A glutamate on one helix of the FAD assembly factor SdhE, from unclassified Gammaproteobacteria, sits between a tryptophan and a patch of small hydrophobic residues. This surface is the target site for a 115-residue nanobody.

Target sequence: MEEVSETRSQTELNRLRWRSRRGMAELDVLFVPFFEEAFDALNAEMKEVYARMLDEEDPELWSWFSEQSAPNDPQYRSLVSLMLSRVRPNDS

Starting nanobody: EVQLVESGGGLVQAGESLRLSCAASGSLSGAYVAGWYRQPPGKQREGVAAIFFTGRAHYAESVKGRFAISKANAKNTVYLQMNSLRPEDTAVYYCKVYLGGGAYWGQGTQVTVSS

The predicted pose of the binder on its target:
Amino acid sequence: MEEVSETRSQTELNRLRWRSRRGMAELDVLFVPFFEEAFDALNAEMKEVYARMLDEEDPELWSWFSEQSAPNDPQYRSLVSLMLSRVRPNDS
Amino acid sequence: EVQLVESGGGLVQAGESLRLSCAASGSLSGAYVAGWYRQPPGKQREGVAAIFFTGRAHYAESVKGRFAISKANAKNTVYLQMNSLRPEDTAVYYCKVYLGGGAYWGQGTQVTVSS
């Protein structure tokens, strides 16, 4: 049971890593470092929230991270806030 | 820590223009995003425009084509050019900047558009 879960988690980690790169600088400076540096420390619930957020369309993500709109989902609101608290756009 | 001061608000006639300024007390070079928000009378505060560190802008649908956001890093100032103003643009306008892992808000400037 645990071995099957661990195998799916590693495959999912690779998928999440690839999907974290959105191809837009404004989103990439948020998602890429967050996945590499902070995702592992999230509890299981918030890891699932991150995975779902990667399936949202870029215009929606763009609006949330510009803070021009807020997601209706309180879990997305928490995650957006956490990601913004870590963003360093010129730290390359 | 950064303080933001908005200016440029006032009373104007429909169809006229205003330019709002948001002057920061410190550098905006590390800002991820800067934006303008407004609170119409009796309504919730809503987003108007934002500009990212790349210079790319996002606009609310109701202001697209009429408003333009810009940022002058050398002056530590964010601008909102508001053209073709309408009575429904009447609101208190706020500046917000996300910098250093935190958000900073201005105190607001009143814009009133009479018909």

Every structure and outcome here is a model's prediction, with no binding measured. Residues are numbered sequentially along each chain, not by an antibody scheme.

The glutamate is the target's E26, and the nanobody's CDR2 gathers around it and W62. CDR1 covers the hydrophobic patch, while CDR3 and the framework meet the target loop carrying E67 and Q68. Mutations are always in the nanobody, and each variant is compared with the template, the best design so far.

Q: What do Y98R and L99P do in CDR3?

A: Y98 lies against the target's E67 and L84, while L99 has no lasting contact. The variant ranks far higher and becomes the template. R98 forms a salt bridge with E67 and still rests on L84, and P99 grazes the target's P89. Arginine probably suits a spot that is both acidic and greasy, and proline may stiffen the loop, but their contributions are not separated.

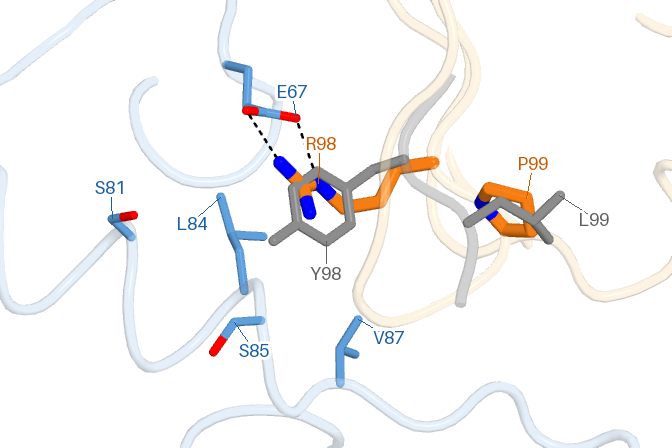
Y98R and L99P near the target's E67 and L84, with old side chains gray, new ones orange and target residues blue. Here and below, any dashes link polar atoms that lie close in one sampled model; a bond that most other predictions lack is treated as absent in the text.

Q: How about Y32S, R56Q and G100Y?

A: In CDR1, Y32 hydrogen-bonds to the target's E26 backbone and covers V29, L30, L84 and V87. CDR2's R56 pairs with E26 and leans on W62, and CDR3's G100 brushes L84 and V87. This variant ranks far lower, with no reliable placement on the target. Serine is plausibly too small to cover the hydrophobic patch, though any of the three could contribute.

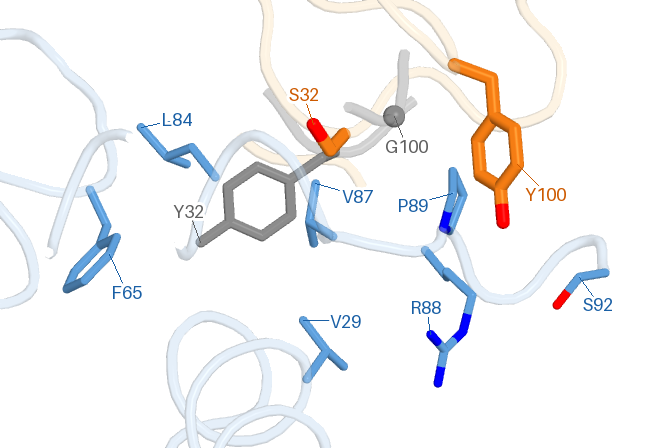
Y32S and G100Y, overlaid on the template's pose, near the target's V29, L84 and V87.

Q: What follows from F52Y with G100H?

A: CDR2's F52 nestles among the target's E26, W62, F65 and S66, and G100 is at the rim. The modelled interaction gets weaker. Y52 gains hydrogen bonds to the W62 and S66 backbone but loses F65, while H100 only skims V87 and P89. The hydroxyl may displace the ring, if the histidine is not responsible.

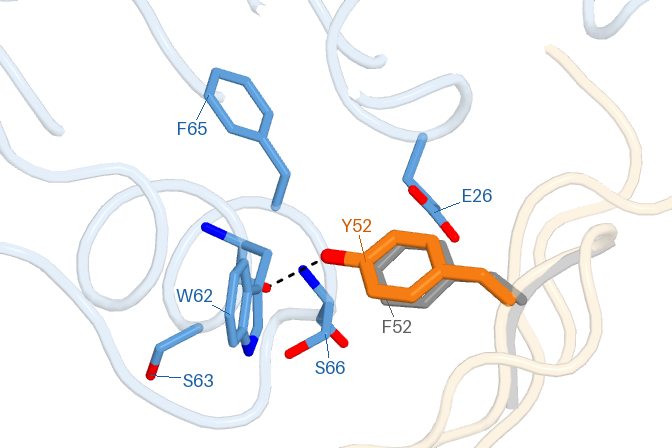
F52Y among the target's E26, W62, F65 and S66.

Q: What happens with A50K, T54V and R98D?

A: In CDR2, A50 sits against the target's Q68 and T54 hydrogen-bonds to E26, while R98 pairs with E67. The ranking falls a long way, and the model finds no dependable arrangement. Aspartate would be expected to repel E67, valine lacks threonine's hydroxyl, and lysine may crowd Q68.

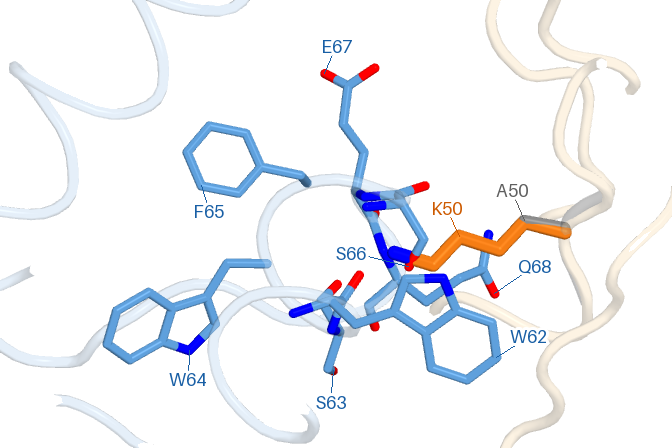
A50K, overlaid on the template's pose, near the target's E67 and Q68.

Q: And Y32F, R56L and G101A?

A: Y32 anchors on the target's E26 backbone and hydrophobic patch, R56 meets E26 and W62, and CDR3's G101 lightly touches L84, S85 and V87. The modelled interaction becomes much weaker, and the nanobody docks differently. F32 only grazes V29, L56 lies on W62 and S66, and A101 drifts toward the target's P33, E36 and E37. Losing polar links to E26 at both 32 and 56 may have freed it to move.

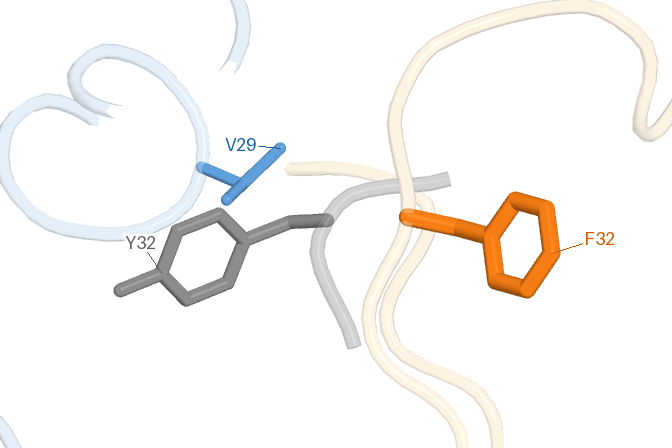
Y32F beside the target's V29, with the template overlaid on the variant's pose.

Q: Where do G30K, A50R and G101N lead?

A: CDR1's G30 brushes the target's P89, A50 adjoins Q68, and G101 skirts L84, S85 and V87. The variant ranks far below the template. K30 reaches N90, R50 hydrogen-bonds to the S66 and E67 backbone, and N101 makes a backbone bond with V87. However, the nanobody's framework Y37 loses its hydrogen bonds to E67 and Q68, perhaps because the bulky arginine intrudes.

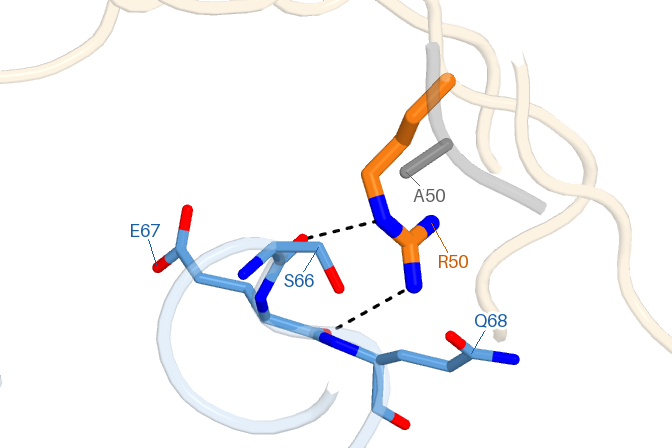
A50R beside the target's S66, E67 and Q68.

Q: What about G30M with G101N?

A: Both glycines have only glancing contacts, G30 with the target's P89 and G101 around V87. The variant ranks lower. M30 rests on N90, and N101 keeps the same faint contacts, which leaves the decline unexplained. These loops may depend on glycine's backbone freedom.

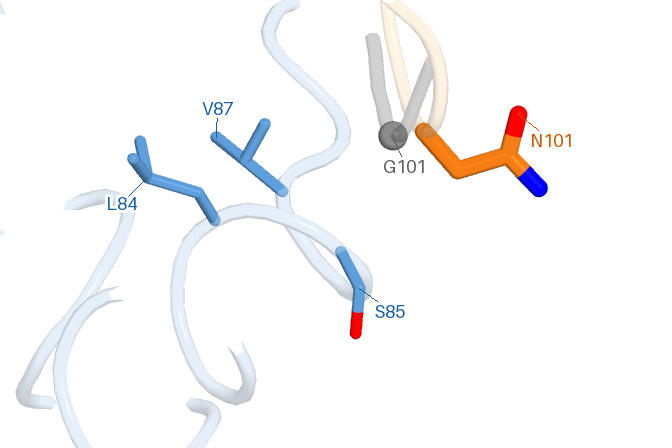
G101N near the target's L84, S85 and V87.

Q: How do V33L, R56S and G100D fare?

A: CDR1's V33 hardly reaches the target's F65, S66 and E67. R56 has its salt bridge to E26 and its contact with W62, and G100 brushes L84 and V87. The modelled interaction gets stronger, making this the new template. L33 now presses on S66 and E67, S56 hydrogen-bonds to E26 while staying against W62, and D100 remains peripheral. Leucine may fill a gap, though no mutation is isolated. The salt bridge at 56 appears dispensable in this combination.

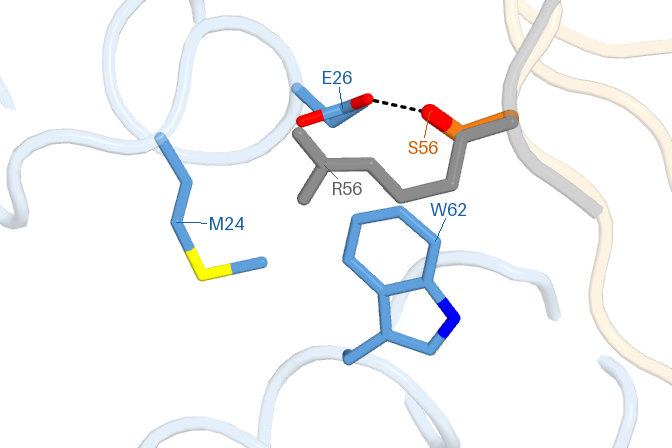
R56S beside the target's M24, E26 and W62.

Q: What if R98Y and P99L restore those starting residues?

A: R98 engages the target's E67 and L84, and P99 just touches P89. The result ranks much lower, without a trustworthy docking. The arginine and proline, as a pair, seem to matter in this template too.

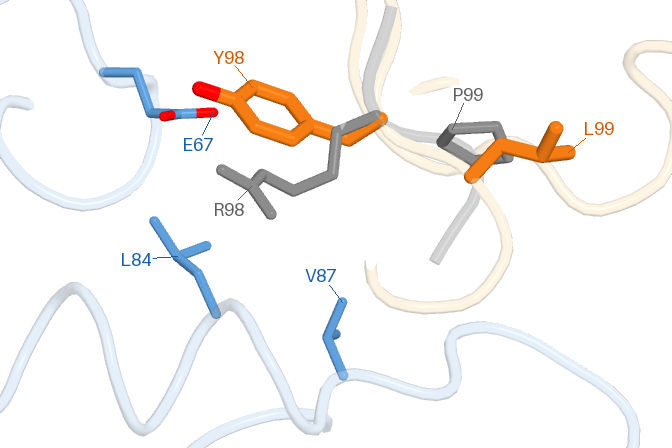
R98Y and P99L, overlaid on the template's pose, near the target's E67, L84 and V87.

Q: And R98Y and P99L together with D100G?

A: Alongside those contacts of R98 and P99, D100 skims the target's L84, V87 and P89. With the starting CDR3 back, the modelled interaction is far weaker. Y98 touches L84 and hydrogen-bonds to E67, but L99 and G100 hold no steady contact. The nanobody's H58 gains S66, while L33 loses E67 and Y37 loses its bonds to E67 and Q68. A neutral hydrogen bond may hold this loop less well than a salt bridge.

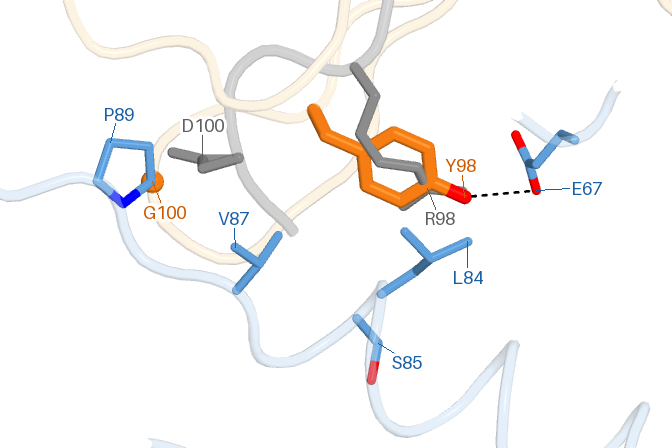
R98Y and D100G near the target's E67, L84 and V87.

Q: What comes of Y32R with P99L?

A: Y32 spans the target's hydrophobic patch from V29 to P89, which P99 also grazes. The nanobody shifts and ranks far lower. R32 hydrogen-bonds to the backbone of L84, S85 and V87 but comes near the target's like-charged R88, and L99 has no lasting contact. The nanobody's F52 slides from E26, F65 and S66 onto L30. A charged chain is probably a poor substitute for the ring.

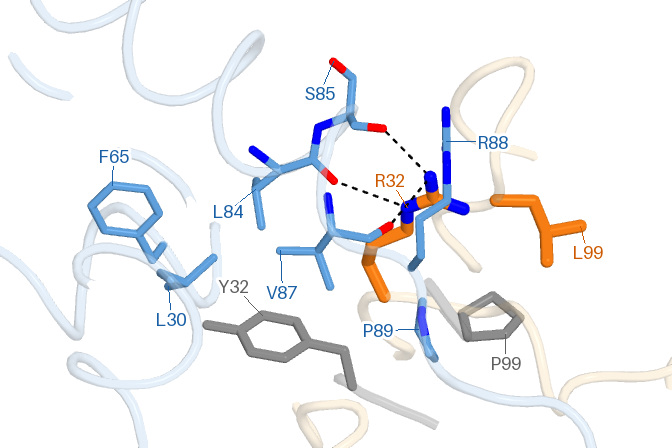
Y32R and P99L near the target's L84, V87, R88 and P89.

Q: How does the design respond to Y32Q, F53W and T54H?

A: All three original residues touch the target's E26, Y32 and T54 through hydrogen bonds. CDR2's F53 also contacts A25, V29 and P89. A steep drop in rank follows, and the placement is uncertain. Glutamine may cover the patch poorly, and the larger residues at 53 and 54 may not fit around E26.

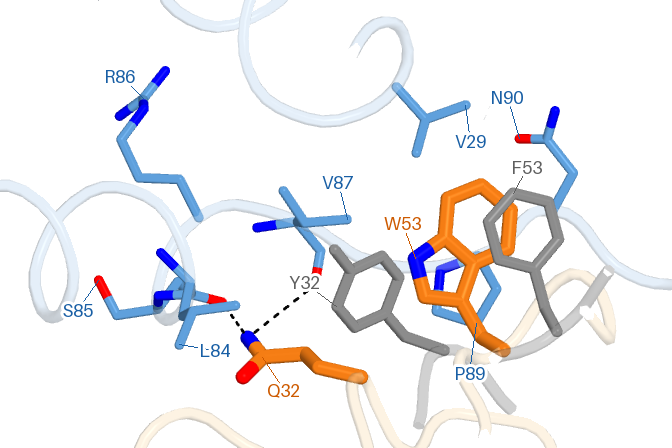
Y32Q and F53W near the target's V29, V87 and P89.

Q: What is the effect of Y32K, L33V and R98K?

A: Y32 covers the target's hydrophobic patch, L33 presses on S66 and E67, and R98 meets E67 and L84. The variant ranks far lower and has no convincing docked structure. Lysine preserves the charge at 98, and valine served at 33 in earlier templates, so putting a charge on the patch at 32 is the likeliest cause.

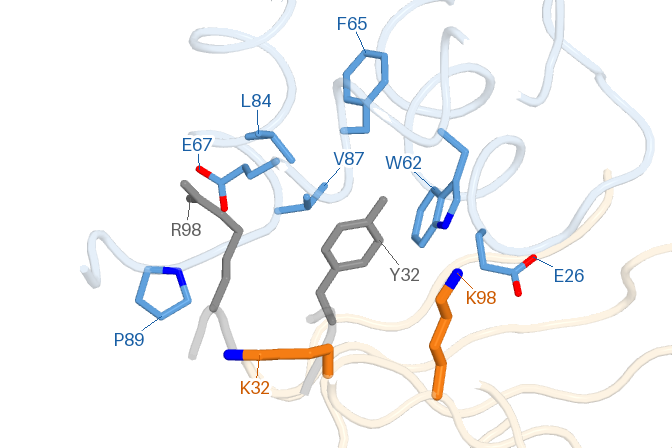
Y32K and R98K near the target's E26, E67, L84 and V87.

Q: What about F52Q, S56D and R98D?

A: F52 lies among the target's E26, W62, F65 and S66, S56 bonds to E26, and R98 pairs with E67. The modelled interaction weakens sharply, and no position can be assigned with confidence. Each aspartate would face a target glutamate, suggesting repulsion on top of the lost aromatic ring.

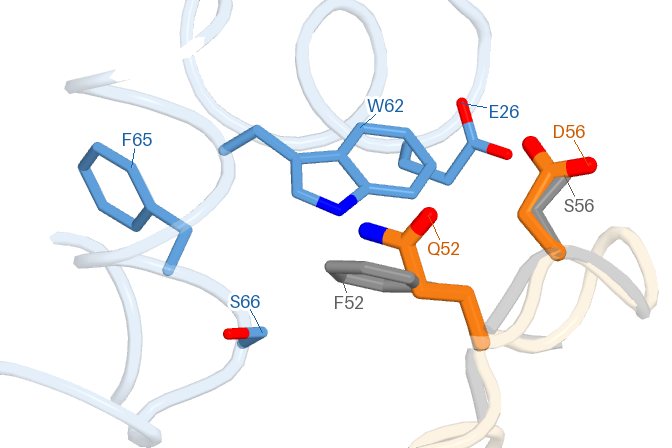
F52Q and S56D, overlaid on the template's pose, near the target's E26, W62 and F65.

Q: How do F52M, F53L and R98W compare?

A: The phenylalanines flank the target's E26, with F52 toward W62 and F53 toward V29, while R98 holds E67. This variant ranks far lower, again without a reliable docking. Hydrophobic character alone may not replace flat rings, but tryptophan also removes the charge at 98, so the cause is unresolved.

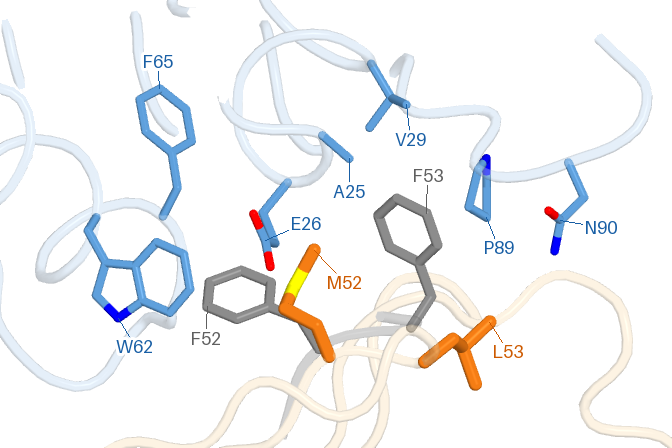
F52M and F53L, overlaid on the template's pose, near the target's E26, V29 and W62.

Q: What happens when Y32F is paired with R98Y?

A: Y32's hydroxyl can supply its bond to the target's E26 backbone, and R98 forms a salt bridge with E67. The modelled interaction gets much weaker and the nanobody shifts. F32 keeps most of the hydrophobic contacts but lacks the hydrogen bond, and Y98 hydrogen-bonds to E67. L33 leaves S66 and E67, and Y37 loses the E67 backbone. Both rings still reach the target, suggesting that the missing hydroxyl, the missing charge or both help set the orientation.

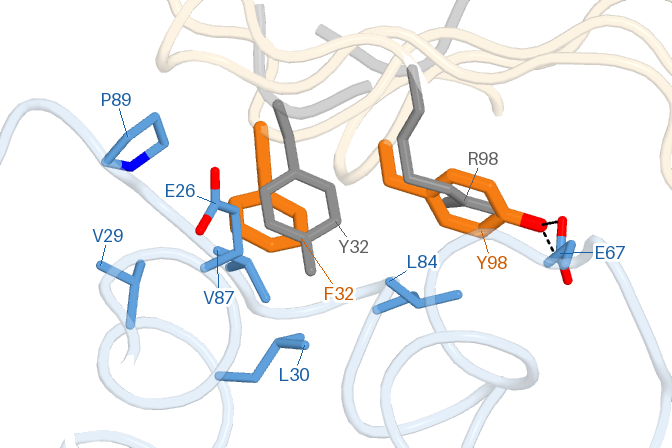
Y32F and R98Y near the target's E26, V29, E67 and L84.

The best design overall carries V33L, R56S, Y98R, L99P and G100D. It ranks far higher than the start, and its interface is predicted with confidence.

Final nanobody: EVQLVESGGGLVQAGESLRLSCAASGSLSGAYLAGWYRQPPGKQREGVAAIFFTGSAHYAESVKGRFAISKANAKNTVYLQMNSLRPEDTAVYYCKVRPDGGAYWGQGTQVTVSS

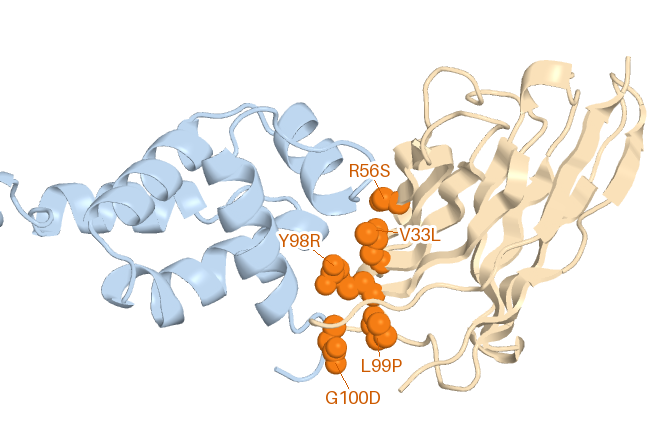
The final complex, with the target pale blue, the nanobody pale orange and side chains that differ from the start as orange spheres.

On the hydrophobic patch formed by the target's V29, L30, L84, V87 and P89, the predictions favor tyrosine at nanobody position 32, whose ring covers the surface while hydrogen-bonding to the E26 backbone. Around E26 and W62, they favor phenylalanines at 52 and 53 and small hydroxyl-bearing residues at 54 and 56. At the target's E67, they favor positive charge from K96 and R98, with leucine at 33 alongside and proline at 99. A small residue at 50 appears to leave room for the framework's Y37, V48 and A49 to hydrogen-bond to Q68.

The predictions argue against replacing Y32, setting acids opposite E26 or E67, crowding position 50, and replacing the glycines at 30 and 101. Added hydrogen bonds are no assurance of a higher rank when existing contacts are lost. Because every variant combines mutations, these preferences are inferences about groups of changes.